Designing a Minibinder for a DUF424 Family Protein

The target is a DUF424 family protein from a Candidatus Woesearchaeota archaeon.

Target sequence: MIYVKLHQSEHSEILAVCDEELIGKTFTEEDKEIKVSKEFFQGELLSEEDTIKILKDCTNANIIGKKAINCALDAAIISKENIFSCGGIVHAQYYSLK

Starting binder sequence: SNLERLKELLKEIKKHVKKYGYILDDEMFQLHMKALATVVMIAEEKGDRKLLERTNMYLQQVMQAFVEKEPEVIKKLIKEVIAFFKKVIKNN

Folding the sequences together gives this model.
Amino acid sequence: MIYVKLHQSEHSEILAVCDEELIGKTFTEEDKEIKVSKEFFQGELLSEEDTIKILKDCTNANIIGKKAINCALDAAIISKENIFSCGGIVHAQYYSLK
Amino acid sequence: SNLERLKELLKEIKKHVKKYGYILDDEMFQLHMKALATVVMIAEEKGDRKLLERTNMYLQQVMQAFVEKEPEVIKKLIKEVIAFFKKVIKNN
Repeated sequence: MIYVKLHQSEHSEILAVCDEELIGKTFTEEDKEIKVSKEFFQGELLSEEDTIKILKDCTNANIIGKKAINCALDAAIISKENIFSCGGIVHAQYYSLK
Repeated sequence: SNLERLKELLKEIKKHVKKYGYILDDEMFQLHMKALATVVMIAEEKGDRKLLERTNMYLQQVMQAFVEKEPEVIKKLIKEVIAFFKKVIKNN
């Protein structure tokens, strides 16, 4: 299962997506840090199939974890060169410049 | 050029800071996202994987800070990202 949370403002939307088991954890590597904040990431628990559907239509996404990243690859919003690791966990960002 | 675009965006960011302080409202969020995306393009042009990775980290942090709205986190982050843009401009 994957945590998915949609954040909306007047002019922006951000989708926070992370593997269930990563919630609340912090990963560090050298001077890099990723916080899987409950406030930002702990939304609804969705299947991989439903996560892919939501990712296909997003404009900005913060994606953390192996399962979440595979969903984003399947949704065709990121590619392999957009994936990075920190403290043993993979992550990527999707953003629209339009 | 992407470098000229980054210089223009940094100027707008500094103008916004001077007028409103170190806040992350919708306009400042969009300015930061556009500037960070421009740095991604610069990194891709130069094949600079380390720059690309650093920029991606800031994209993650700016998105999270915009939602969480913690003033001291935002202030520290905006100062840090502005310094990062200046360094990118100086080095490219």

Every structure and outcome here is a model's prediction, and none is an experimental result.

Problem: Does V67H, in the binder's third helix, improve complementarity with the target?

Solution: No, predicted binding worsens sharply, and the starting design remains the incumbent, the best so far. Val67 rests against the target's His7 and Phe40. Histidine reaches the same partners, but the binder's Glu68 loses touch with target Glu39. A larger, polar ring may fit poorly where a small hydrophobic group sat.

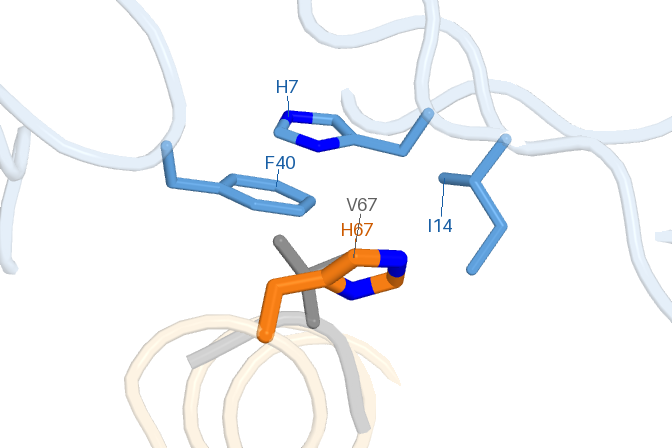
V67H beside target His7, Ile14 and Phe40, with the old side chain gray, the new one orange and target residues blue. The close-ups each come from a single predicted structure, whose polar contacts are dashed; the text follows the consensus of the predictions, so the two can differ.

Problem: Does Q60P make the binder grip the target better?

Solution: No, computed binding stays about the same, so Gln60 stays. It touches the target's Asn62 and Gln93 and hydrogen-bonds to Asn62 through backbone. Proline keeps only Gln93. That loss, and proline's tendency to strain a helix, might seem costly, and the contacts do not explain the tolerance.

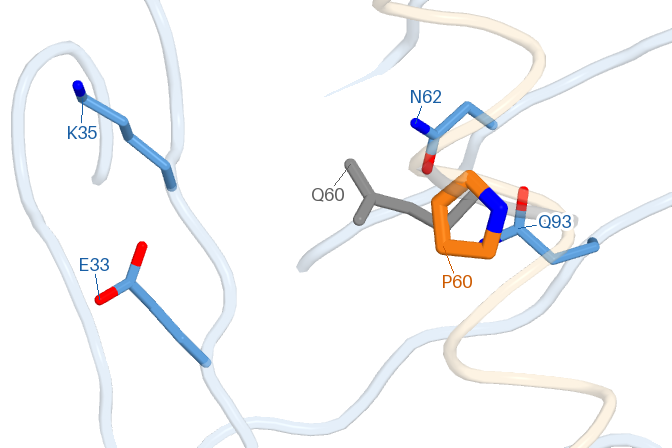
Q60P with target Glu33, Lys35, Asn62 and Gln93.

Problem: Does the D26E variant bind more tightly than the incumbent?

Solution: Yes, it is predicted to bind more tightly and becomes the incumbent. Asp26, in the second helix, lies against a target loop, hydrogen-bonding to Ser9 and the backbone of His11. Glutamate still leans on His11 and now bonds to Ser9 and Ser12. Its extra methylene may help the carboxylate reach the serine hydroxyls.

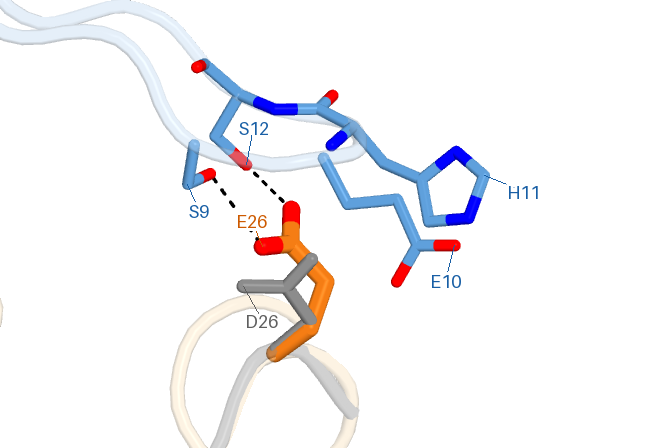
D26E with target Ser9, Glu10, His11 and Ser12.

Problem: Relative to the incumbent, would M63H be expected to raise or lower binding?

Solution: Lower it, most likely by a wide margin, so it is dropped. Met63, in the third helix, nestles against the target's Ile14, Asn60 and Asn62. The variant cannot be placed reliably on the target, so its contacts are unknown. Plausibly a flexible, nonpolar chain adapts to this surface where a rigid, polar ring cannot.

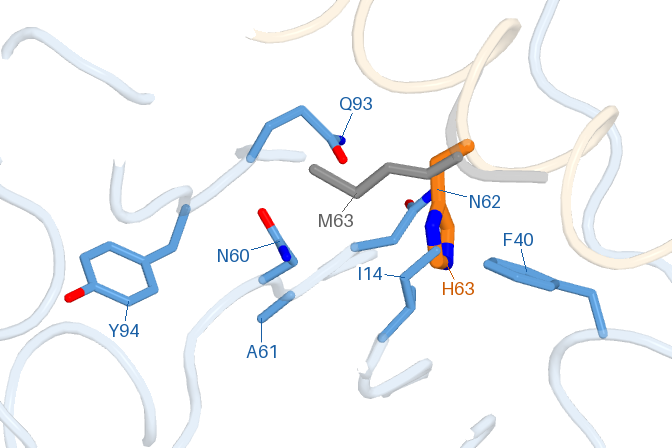
M63H laid onto the earlier design's pose, with target residues including Ile14, Phe40, Asn60 and Asn62.

Problem: Would N56G disrupt binding?

Solution: No, it enhances predicted binding, and Gly56 is carried forward. Asn56, in the third helix, touches the target's Phe84 and hydrogen-bonds to His91, whereas glycine only grazes target Gln93. Yet binder Met57 now meets target Ile34, and Met63 meets target Ala61, although Met33 leaves target Tyr95. Removing the side chain may let the helix settle closer, outweighing the lost bond.

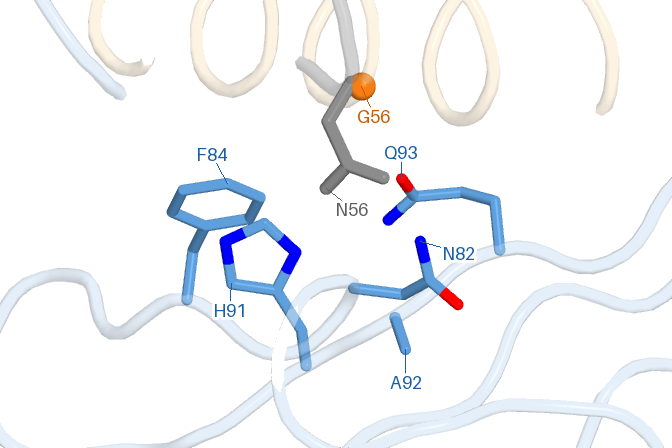
N56G with target Asn82, Phe84, His91, Ala92 and Gln93.

Problem: Does K14E improve complementarity at the interface?

Solution: No, modelled binding is essentially unchanged, and the swap is left out. Position 14 is in the binder's first helix, where neither lysine nor glutamate keeps contact with the target. That probably explains why even a charge reversal passes unnoticed.

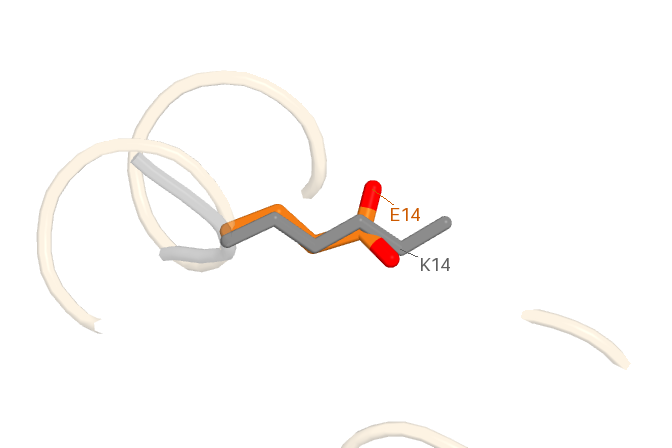
K14E, with no target residue near enough to draw.

Problem: Does E26D, restoring the original residue, make the binder hold on better?

Solution: No, predicted binding stays about the same, and Glu26 is retained. Aspartate keeps the bond to target Ser9 and still touches His11, but gives up the bonds to Ser12 and the loop backbone and sits near the acidic Glu10. Why this costs so little is unclear. Glutamate's earlier advantage may be modest, or may depend on a background that now includes Gly56.

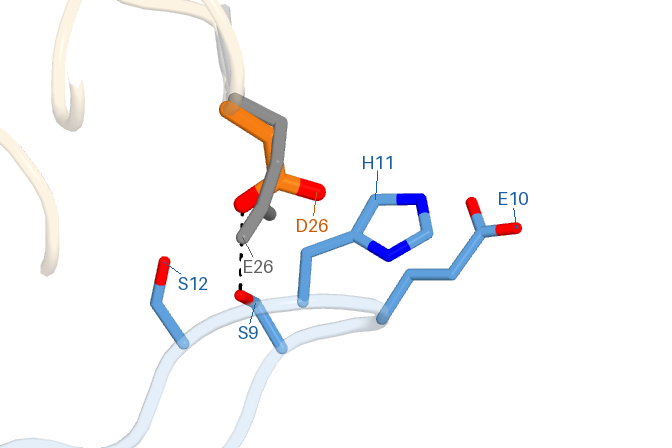
E26D with target Ser9, Glu10, His11 and Ser12.

Problem: Does the M57F variant bind more tightly than the incumbent?

Solution: Yes, more tightly in the prediction, and it takes over as incumbent. Met57 lies along the target strand of Lys32, Glu33 and Ile34. Phenylalanine keeps Lys32 and Ile34, whose hydrocarbon portions plausibly suit a broad, flat ring. The benefit may also be indirect: binder Gln61 gains a hydrogen bond to the backbone of target Glu33, Arg54 touches target Lys32, and Met33 regains target Tyr95.

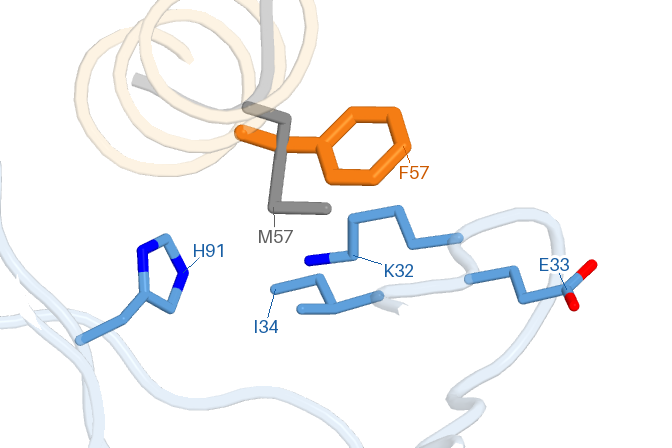
M57F with target Lys32, Glu33, Ile34 and His91.

Problem: Would E68A be expected to raise or lower binding?

Solution: Lower it, most likely by a lot, so Glu68 stays. Late in the third helix, this glutamate hydrogen-bonds to the target's Ser37 and lies against Glu39 and Phe40. Alanine removes the acid beside Glu39, but also loses lasting contact with the target altogether. The bond and the packing apparently outweigh any repulsion.

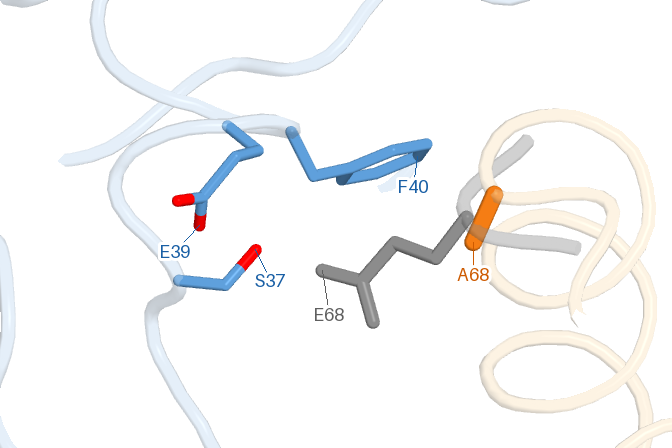
E68A with target Ser37, Glu39 and Phe40.

Problem: Would M41Q disrupt binding?

Solution: No, computed binding looks undisturbed, and the incumbent stands. Neither methionine nor glutamine at this second-helix position engages the target consistently, so the added polarity probably has little to act on.

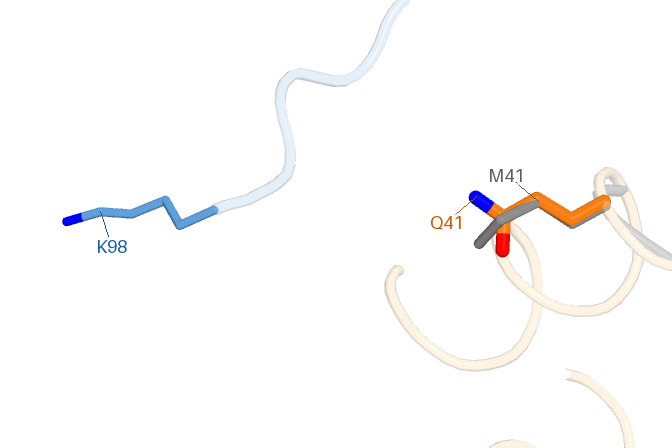
M41Q near target Lys98.

Problem: Does L59V improve complementarity at the interface?

Solution: No, predicted binding is about unchanged, and Leu59 remains. Both side chains reach from the third helix to the target's Gln93 and Tyr95. With valine, binder Gly56 gains a backbone hydrogen bond to target Gln93, and Met63 reaches target Tyr95. These additions may simply offset the smaller hydrophobic surface.

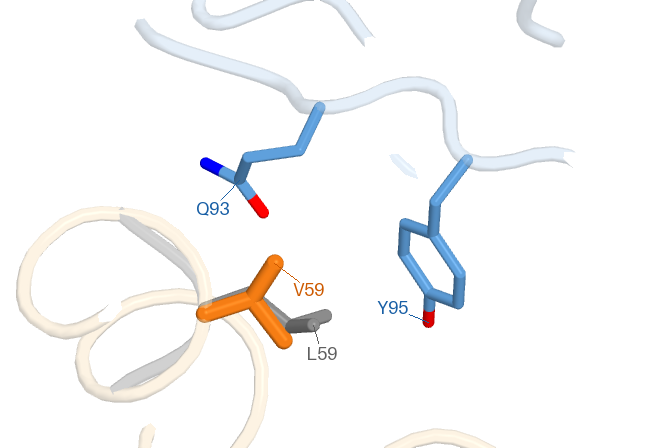
L59V with target Gln93 and Tyr95.

Problem: Does R54M make the binder stick better?

Solution: No, modelled binding stays about the same, and Arg54 is kept. The arginine forms a salt bridge with the target's Asp31 and touches Lys32, while methionine preserves only the Lys32 contact. The bridge seems to be worth little, as often happens when water competes for both charges.

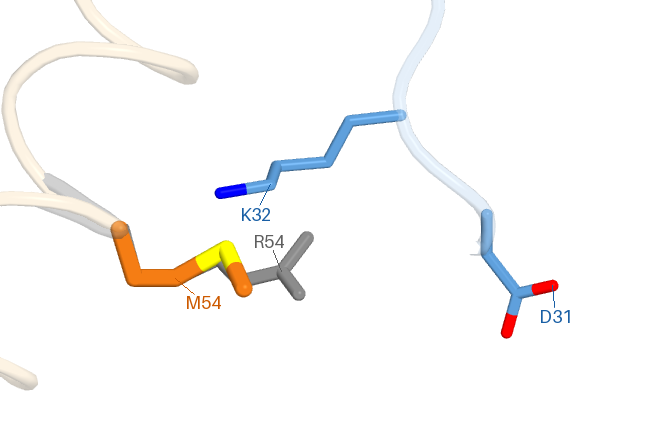
R54M with target Asp31 and Lys32.

Problem: Does the E53H variant bind more tightly than the incumbent?

Solution: No, it is predicted to bind about as tightly, so the round changes nothing. Glu53 rests on the target's Phe84. Histidine does too, and adds hydrogen bonds to target Lys32 and the backbone of Ser85. Binder Arg54, however, now has its positive charge near that lysine, which may cancel the benefit.

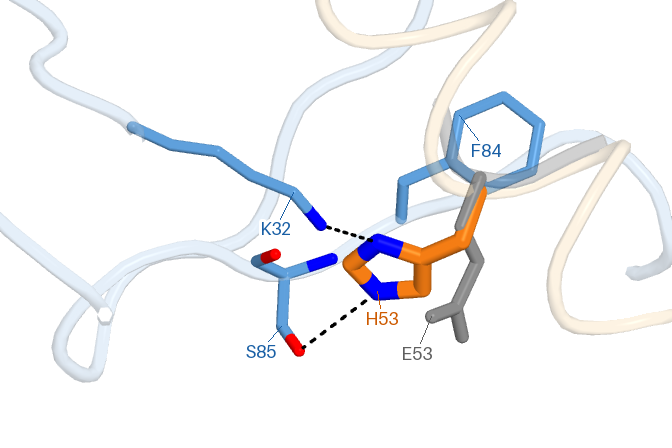
E53H with target Lys32, Phe84 and Ser85.

Problem: Would V67Q be expected to raise or lower binding?

Solution: Lower it, most likely, so Val67 stays. Glutamine keeps valine's contacts with the target's His7 and Phe40 and extends to Ile14, but its amide finds no hydrogen bond there. As with histidine, a larger polar group seems ill suited to this largely nonpolar spot.

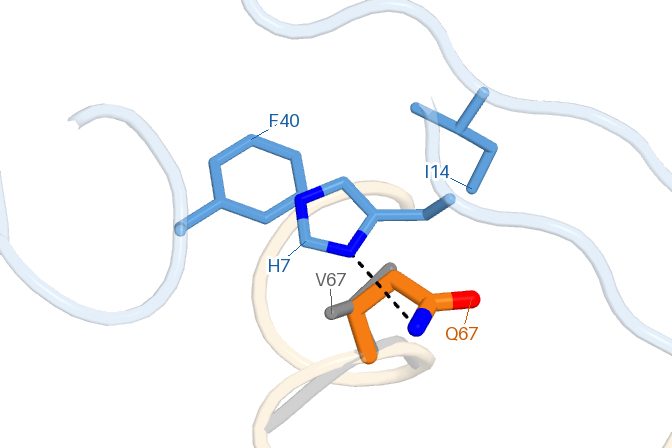
V67Q with target His7, Ile14 and Phe40.

Problem: Would R49W disrupt binding?

Solution: No, predicted binding looks undisturbed, though without a gain the swap is not adopted. Arg49, early in the third helix, hydrogen-bonds to the backbone of the target's Glu81 and Ile83 and lies against Phe84. Tryptophan keeps only Phe84. Either the bonds contribute little or aromatic packing makes up for them.

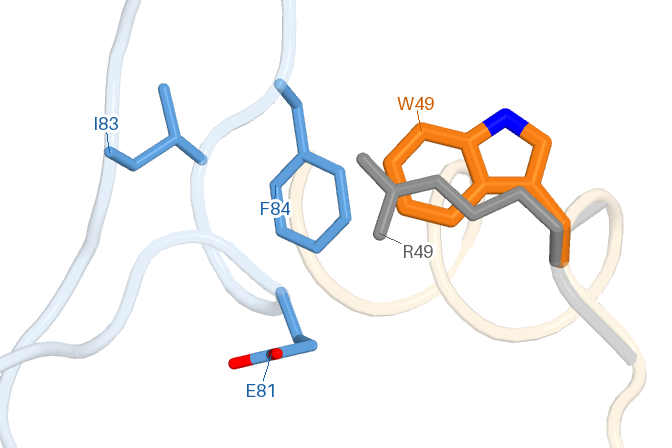
R49W with target Glu81, Ile83 and Phe84.

Problem: Does Q30D improve complementarity at the interface?

Solution: No, computed binding is much the same, and Gln30 remains. Its hydrogen bond from the second helix to the target's Ser12 disappears with the shorter aspartate, which no longer holds any target contact. Binder Glu26 regains a bond to the backbone of target His11, perhaps compensating.

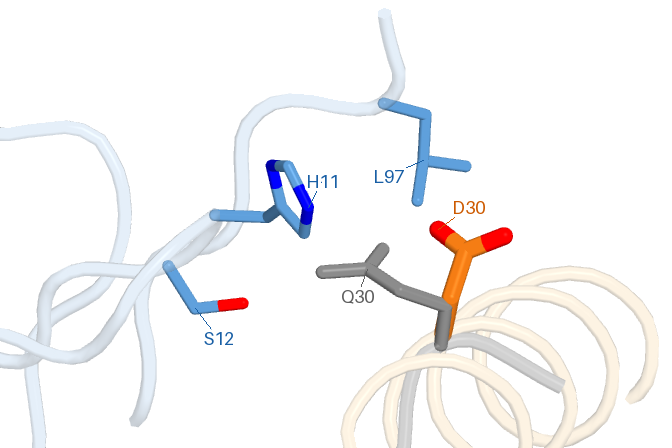
Q30D with target His11, Ser12 and Leu97.

Problem: Does Q64E make the binder grip the target better?

Solution: No, it is predicted to bind far worse and is discarded. Gln64, in the third helix, hydrogen-bonds to the target's Ser37 and the backbone of Lys35 while touching Phe40. Glutamate has nearly the same shape and keeps Phe40, but loses the bonds. The likely reason is that an amide can donate hydrogen bonds and a carboxylate cannot. Added negative charge near target Glu39 may also hurt.

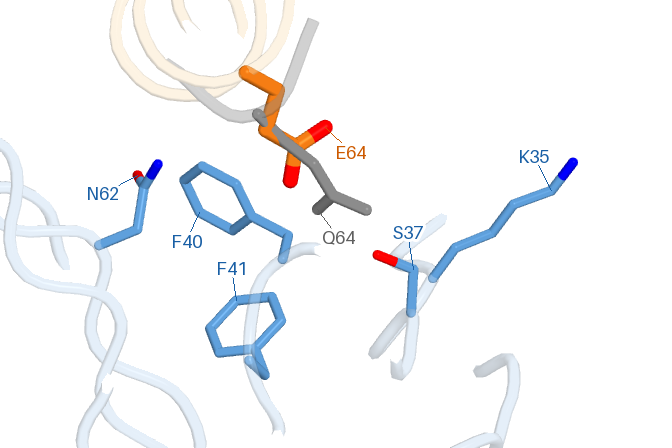
Q64E with target Lys35, Ser37, Phe40, Phe41 and Asn62.

Problem: Does the M41D variant bind more tightly than the incumbent?

Solution: No, about as tightly in the model, so Met41 stays. Like methionine and glutamine, aspartate makes no persistent contact with the target, which suggests that this position contributes little to the interface.

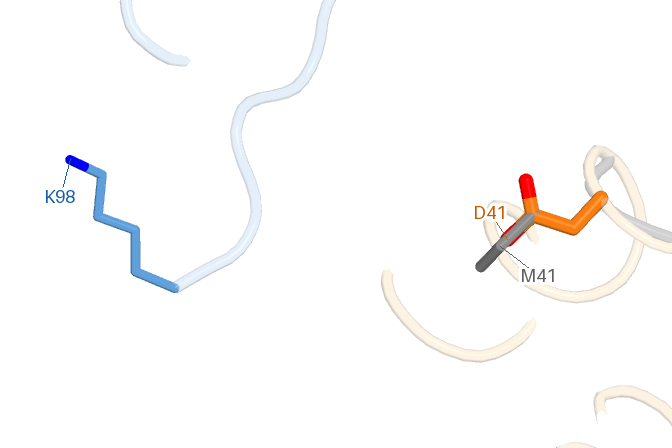
M41D near target Lys98.

Problem: Would V67W be expected to raise or lower binding?

Solution: Lower it, most likely, and the incumbent holds. Tryptophan spreads beyond the target's His7 and Phe40 to Gln8, Ser9 and Ile14. But binder Phe66 loses target Ser9 and Ile14, and binder Glu68 no longer rests on target Glu39. The big ring seems to crowd out its neighbors. Since histidine and glutamine also fare worse, size may matter here as well as polarity.

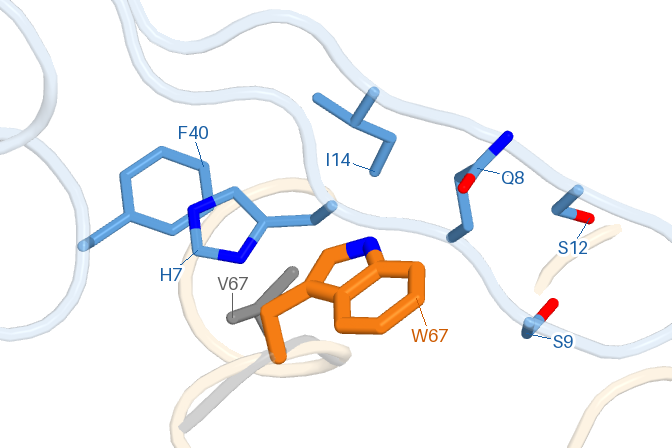
V67W with target His7, Gln8, Ser9, Ser12, Ile14 and Phe40.

The best design overall carries D26E, N56G and M57F. It is predicted to bind far better than the starting design, with a confidently modelled interface.

Final binder sequence: SNLERLKELLKEIKKHVKKYGYILDEEMFQLHMKALATVVMIAEEKGDRKLLERTGFYLQQVMQAFVEKEPEVIKKLIKEVIAFFKKVIKNN

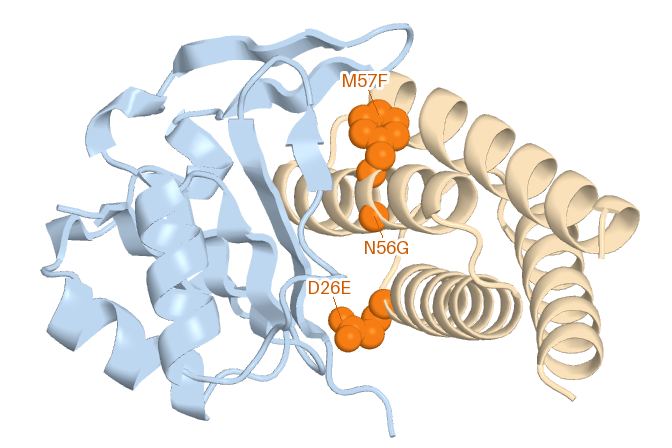
The final complex, with the target pale blue, the binder pale orange and side chains that differ from the start as orange spheres.

What does this target want from a binder? The predictions favor an interface carried chiefly by the third helix, whose most sensitive positions are 63, 64, 67 and 68. They favor flexible, nonpolar Met63 against target Ile14 and Asn62, and compact, hydrophobic Val67 against target His7 and Phe40. Beside these, they favor the neutral amide of Gln64 for target Ser37 and the Lys35 backbone, and Glu68 reaching target Ser37 and Phe40. Earlier in that helix, predicted binding benefits from glycine at 56 and an aromatic ring at 57 over target Lys32 and Ile34. In the second helix, an acidic residue at 26 suits the target's Ser9 to Ser12 loop, with glutamate's edge over aspartate uncertain.

Binder positions 30, 49, 53, 54, 59 and 60 touch the target but tolerate the swaps tried, as do the peripheral positions 14 and 41. The predictions argue against histidine at 63, a negative charge at 64, larger or polar side chains at 67, and trimming 68 to alanine.